Side-chain changes in a nanobody against a PPC domain protein

The target was a PPC domain-containing protein from Desulfurococcaceae.

Target sequence: MKAVPLRIGEGGVVHAEIERAVASNGLKGGFITGIGGLSEADIGFYNPATREYAREHLEAGGEVIEVASLQGNYLITADGSVSVHLHIVAGLKGRVVAGHLLHGVVKPFLEVFLVETGGEVSEVFTHRAGRIR

Starting nanobody, numbered sequentially along the chain: QVQLQESGGGLVQAGSSLRLACAATGSDGIVAIMGWYRQAPGKQRGMVAIINKRGNTYYADSVKGRFTISRDNAKNTVYLQMNSLKPEDTATYYCHALVLRLIGGPFISFSYWGQGTQVTVSS

Predicted structure:
Amino acid sequence: MKAVPLRIGEGGVVHAEIERAVASNGLKGGFITGIGGLSEADIGFYNPATREYAREHLEAGGEVIEVASLQGNYLITADGSVSVHLHIVAGLKGRVVAGHLLHGVVKPFLEVFLVETGGEVSEVFTHRAGRIR
Amino acid sequence: QVQLQESGGGLVQAGSSLRLACAATGSDGIVAIMGWYRQAPGKQRGMVAIINKRGNTYYADSVKGRFTISRDNAKNTVYLQMNSLKPEDTATYYCHALVLRLIGGPFISFSYWGQGTQVTVSS
């Protein structure tokens, strides 16, 4: 089991920086964990009864969105793309928001470990393993 | 499928201006963030400027005050106005889009990149 540390600097787009690190390290699938800060985030909430997404936008202003937990997984799709799936628990101004991270921008930094379990992730998470068109 | 088409690069003298454009086409997803990155020979690709759908912008310190990013949401097109160009700005500039797509139920976010356009600033 291989763990790759990744420090994303201010202004980094969370998904883009993780995708780049997965590709540049030749990682084939595994899980993601991290802590740190964001200047903004869009967080999604799926409602299976309506089959709709609610979205909440957090904006730090002069402060920092404190990421208590960034958790997720990554895999390589059939067409070779890196698929990154992230959920977050974050605090801002005494409020806690948790859900599916749609995008985030880092401030001042985000400390991440990419843990490789191997290519079997794509064989188990088949709903995400297909071609990205 | 998402495609990014870049334009506007070239060779200019120091102090000149250039305007880059990049259109994202072929997606039924939401283009959440667009931006510009650059890579000089022997260096890592670095963020220059990014912009979200709400118009919030973020810039690398080296370009603040000289470069302006803007976005036309209806056209999914991002622009980079580059003023007061310096030889240090010489690089290949890559367009980036983060696109939210429905894959197996929930939104999953994917990066797409352009082919790159060369900007060369002579002293």

All structures and outcomes here were computed by a prediction model, and none was measured in an experiment.

1. I33M, in the binder's CDR1, scored below the starting design. Isoleucine had rested against the target's V13 and H103, whereas methionine kept only H103. The binder's K53 also ended up near the target's R55, pairing like charges. A long, flexible side chain may have suited this spot less well than a compact, branched one, and the starting design remained the template.

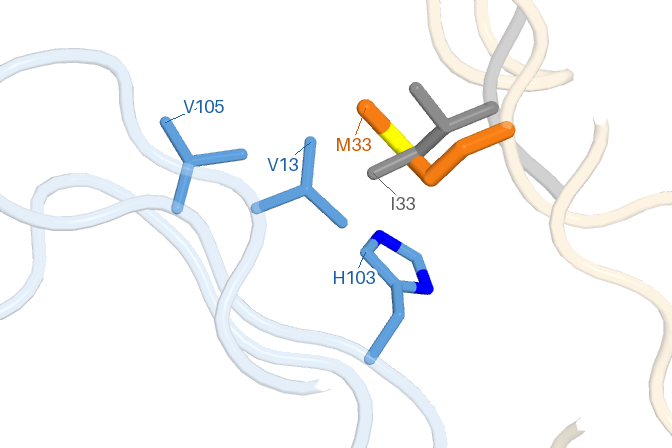
The I33M change beside target residues V13, H103 and V105, with the old side chain in gray, the new one in orange and the target's residues in blue. These views use one predicted model apiece and draw its polar contacts as dashes; the discussion ignores those that don't recur across predictions.

2. F107W, in CDR3, was predicted to improve binding. Phenylalanine had lain against the target's Y53 and L102. Tryptophan kept both, extended to A54 and R55, and made a hydrogen bond to the backbone of Y53. Its larger ring system probably covered this strand more fully, although contacts shifted elsewhere too, including the loss of a salt bridge between binder R54 and target D42. This variant became the template.

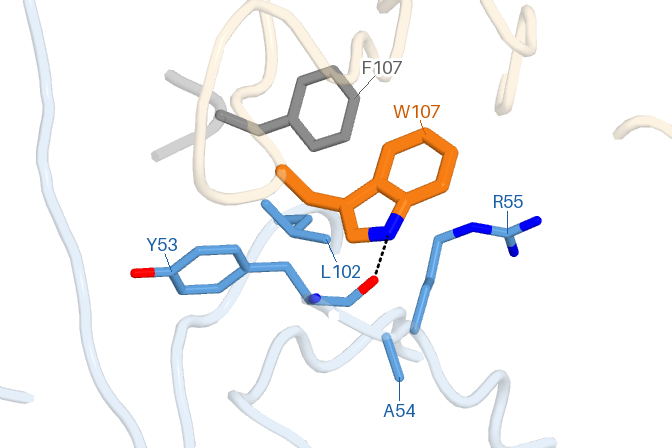
Position 107 with the F107W change, shown with target residues Y53, A54, R55 and L102.

3. I30D, in CDR1, scored about level with the template. Isoleucine had only grazed the target's R55, while aspartate formed a salt bridge with it. An exposed charge pair often gains little over the same charges surrounded by water, which may explain the tie. The change was not kept.

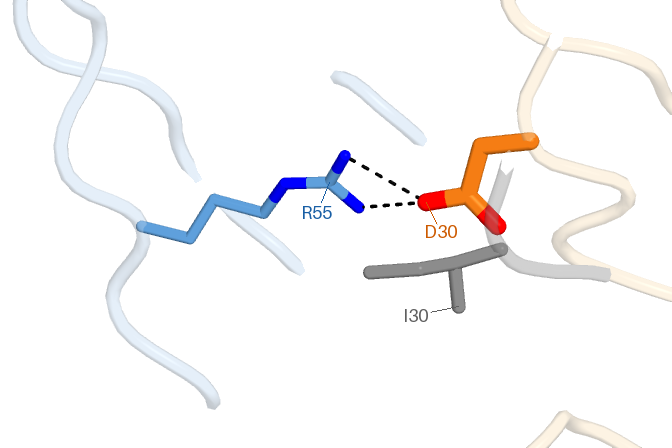
The I30D change next to the target's R55.

4. P106V, in CDR3, came out far behind in the prediction. Proline had sat against the target's Y53, but valine lost that contact and merely brushed H100. The neighboring binder residues W107 and I108 also lost contact with target A54 and R131, respectively. Proline's ring restricts the backbone, so it may have been shaping the loop as well as touching the tyrosine. The template kept P106.

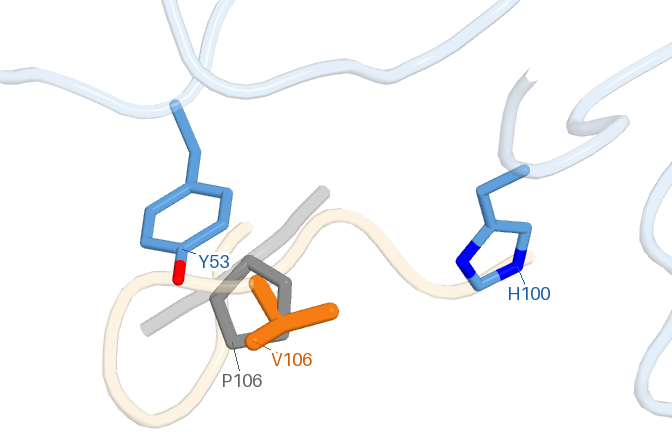
A close view of P106V with target residues Y53 and H100.

5. With I33L in CDR1, predicted affinity was much lower. Leucine retained isoleucine's contacts with target V13 and H103 and added V105, while a hydrogen bond from binder S109 to target H15 disappeared. These contacts did not readily explain so large a drop. Since methionine had also fallen short, the site may depend on isoleucine's branching close to the backbone. The change was dropped.

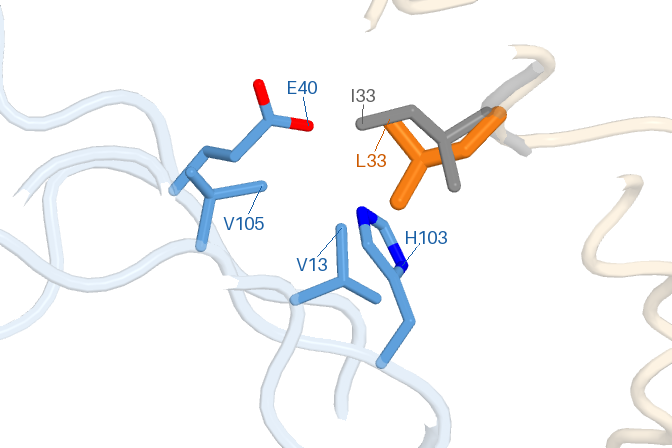
The I33L change among target residues V13, E40, H103 and V105.

6. L100Q, in CDR3, left predicted binding essentially unchanged. Like leucine, glutamine lay against the target's D42 and L102, and it added hydrogen bonds to D42, R55 and H103. Elsewhere, binder I33 lost target V13, and binder S109 lost its bond to target H15. Those losses, or the cost of stripping water from the amide, may have offset the new bonds. Leucine stayed in the template.

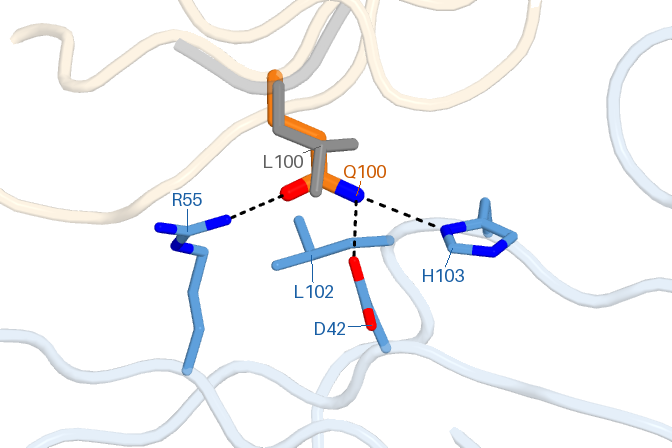
The L100Q change with the target's D42, R55, L102 and H103.

7. P106A, in CDR3, underperformed by a wide margin in silico. Where proline had met the target's Y53, alanine made no consistent contact, and binder I108 and F110 both came away from target R131. Alanine and valine had now fared similarly despite their different sizes, which suggested that the proline ring itself mattered. The template was unchanged.

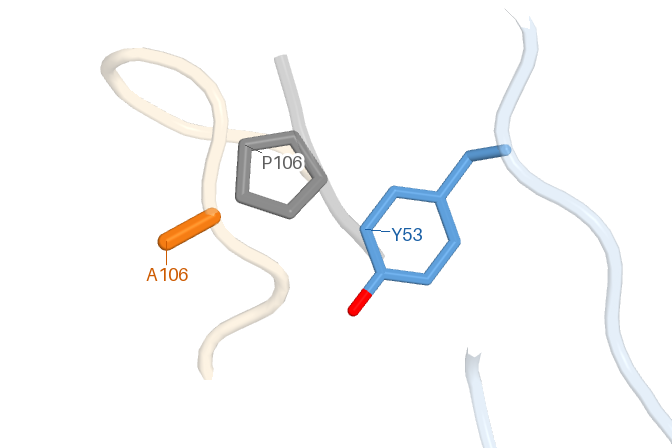
A close view of P106A and the target's Y53.

8. I50N, in CDR2, came out ahead in the prediction. Isoleucine had made hydrophobic contacts with target V13 and V105, and asparagine exchanged these for a hydrogen bond to the backbone of G11. Nearby, binder Y58 gained contact with target E10 and gave up a hydrogen bond to E40. A small amide plausibly suited the exposed backbone of this target loop better than a hydrocarbon did. The variant, carrying both N50 and W107, became the template.

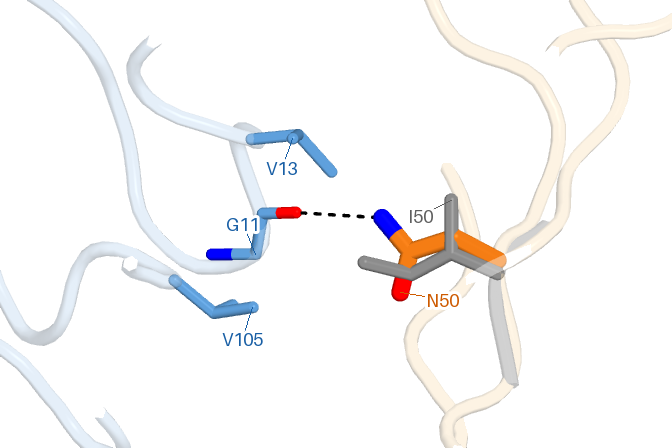
The I50N change beside target residues G11, V13 and V105.

9. I33L, the CDR1 change now made on the N50 template, scored far below it. Leucine again added target V105 to the V13 and H103 contacts that isoleucine had made. This time binder L98 lost target H15, binder I108 lost target R131, and the backbone of binder W107 lost its hydrogen bond to target H100. The repeated result supported the idea that shape counted for more here than hydrophobicity alone, and I33 was retained.

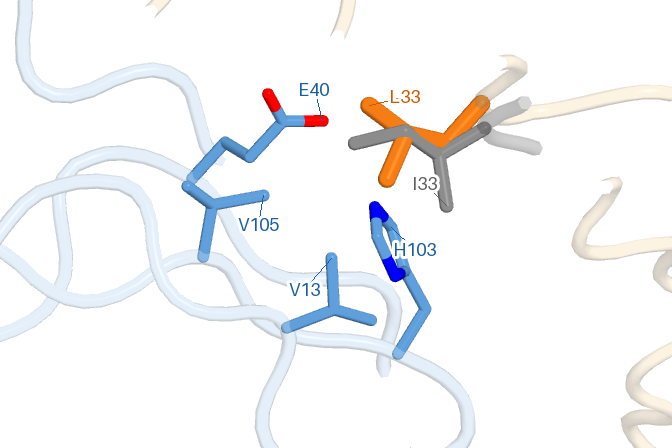
I33L on the N50 template, with target residues V13, E40, H103 and V105.

10. S109E, in CDR3, was predicted to impair binding severely. Serine had sat against the target's L102 and hydrogen-bonded to its backbone. Glutamate still touched L102 but bonded to H15 and H100 instead, and the bond from the backbone of binder W107 to target H100 was lost. A longer, charged side chain probably fitted poorly where a small hydroxyl had reached the target's main chain. The change was discarded.

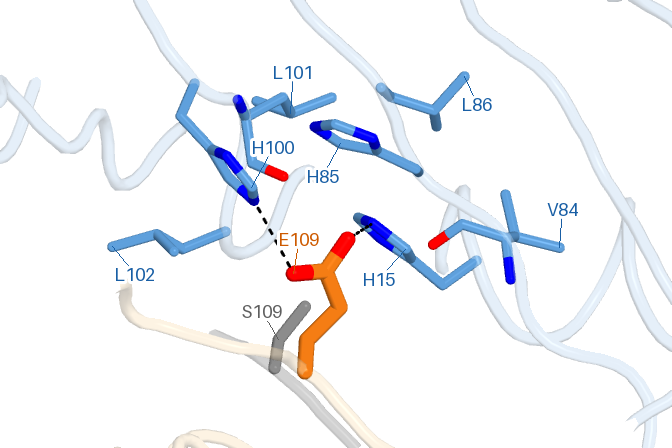
The S109E change amid target residues including H15, H85, H100 and L102.

11. R54H, in CDR2, finished roughly even with the template in silico. Arginine had made only glancing contact with target H57 and E59, while histidine settled against H57. Trading a long, positive side chain for a small ring to so little effect suggested that this position contributed little. The template kept arginine.

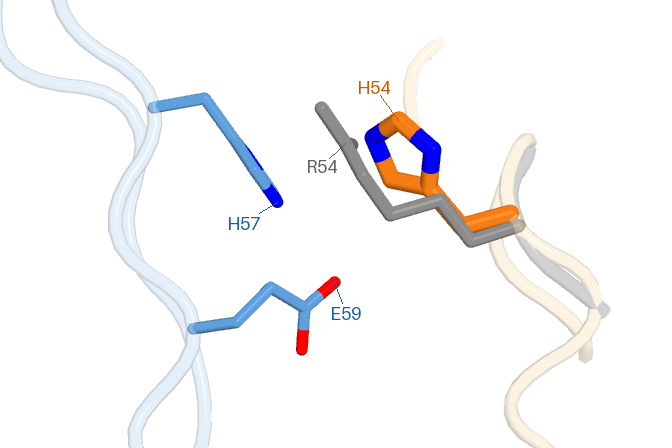
The R54H change near the target's H57 and E59.

12. Predicted affinity was far lower with Y58D, in CDR2. Tyrosine had spread across target E10, G11 and V105 and hydrogen-bonded to S39. With aspartate, the model could not place the binder with confidence, so the new contacts were unknown. Removing a broad ring and bringing a negative charge near target E10 and E40 were both plausible causes. Y58 stayed.

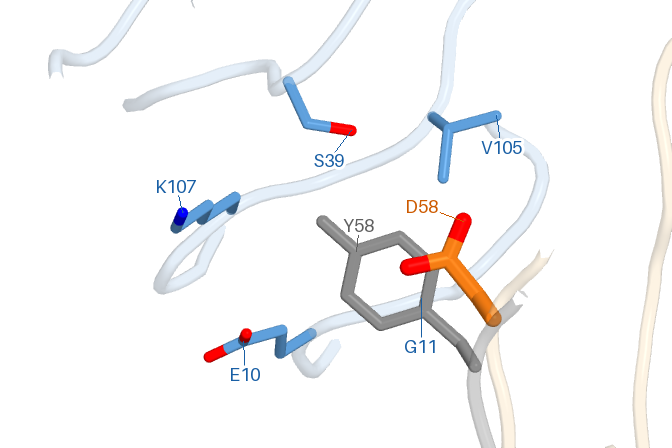
A close view of Y58D with target residues E10, G11, S39, V105 and K107.

13. G105T, in CDR3, fell far behind the template in the prediction. Glycine and threonine each only skimmed the target's Y53, but the surrounding loop rearranged. The binder's own L102 moved against Y53 and formed a backbone hydrogen bond with it, while binder W107 lost target A54, R55 and H100. Glycine allows backbone angles that threonine resists, so it may have enabled the turn that seated the tryptophan. It remained in the template.

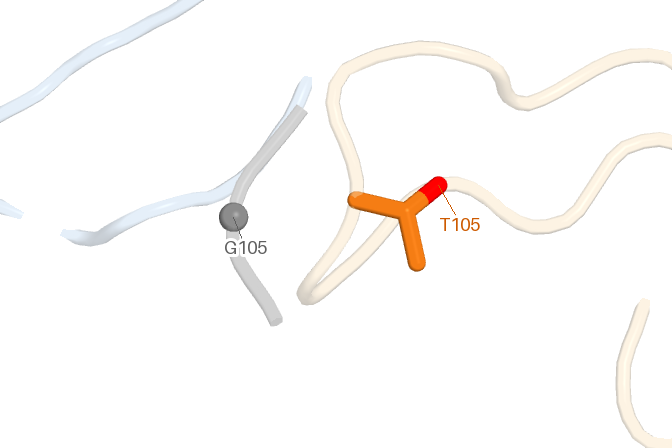
The G105T change, with the old binder laid onto the new pose and no target residue close enough to draw.

14. L98A, in CDR3, scored below the template. Leucine had leaned on the target's H15 and H103, whereas alanine hardly reached H103. Binder Y58 also lost target E10, and binder W107 lost its backbone bond to target H100. Shortening the side chain probably left a gap beside the histidines, and the change was not carried forward.

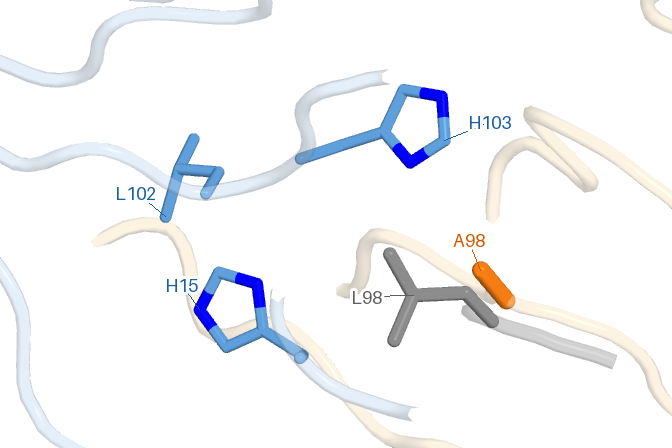
The L98A change with target residues H15, L102 and H103.

15. W107S, in CDR3, underperformed the template in silico. Tryptophan had covered target Y53, A54, R55 and L102, but serine ended up elsewhere, in faint contact with S83, R128 and R131. Binder P106 left target Y53, and the binder's L102 moved onto it. Together with the earlier gain over phenylalanine, this suggested that a large aromatic side chain held the loop in place. The template kept W107.

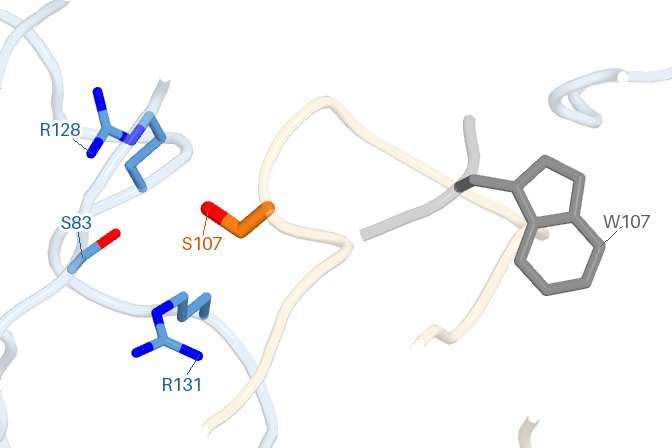
The W107S change with target residues S83, R128 and R131, the old binder laid onto the new pose.

The best design overall was the template from variant 8, combining F107W and I50N. It scored far above the starting design, and its interface was predicted with confidence.

Final sequence: QVQLQESGGGLVQAGSSLRLACAATGSDGIVAIMGWYRQAPGKQRGMVANINKRGNTYYADSVKGRFTISRDNAKNTVYLQMNSLKPEDTATYYCHALVLRLIGGPWISFSYWGQGTQVTVSS

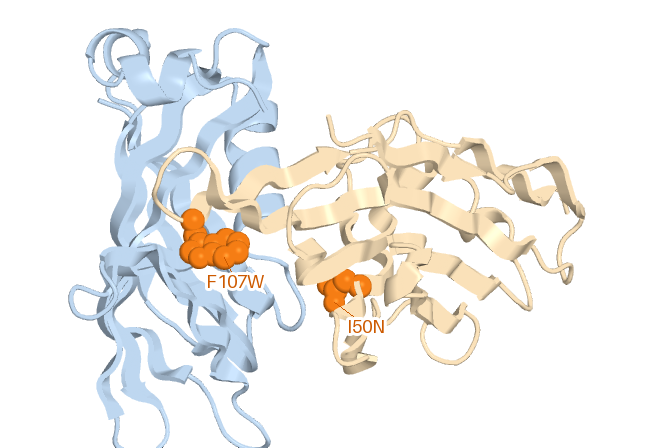
The whole final complex, with the target in pale blue, the binder in pale orange and the side chains that differ from the start as orange spheres.

Against this target, the predictions favored a CDR3 with tryptophan at 107, lying across target Y53, A54, R55 and L102, and preceded by glycine at 105 and proline at 106, which probably shaped the loop. They also favored a small serine at binder position 109 for the backbone of target L102, and leucine at 98 against target H15 and H103. Outside CDR3, the preferred binder residues were isoleucine at 33 against target V13 and H103, asparagine at 50 for the backbone of target G11, and tyrosine at 58 over target E10, G11 and V105.

Binder positions 30, 54 and 100 tolerated the changes tried, but the added contacts brought no predicted gain. The predictions argued against replacing G105 or P106, putting leucine or methionine at 33, shrinking L98 or W107, and placing an acidic side chain at 58 or 109.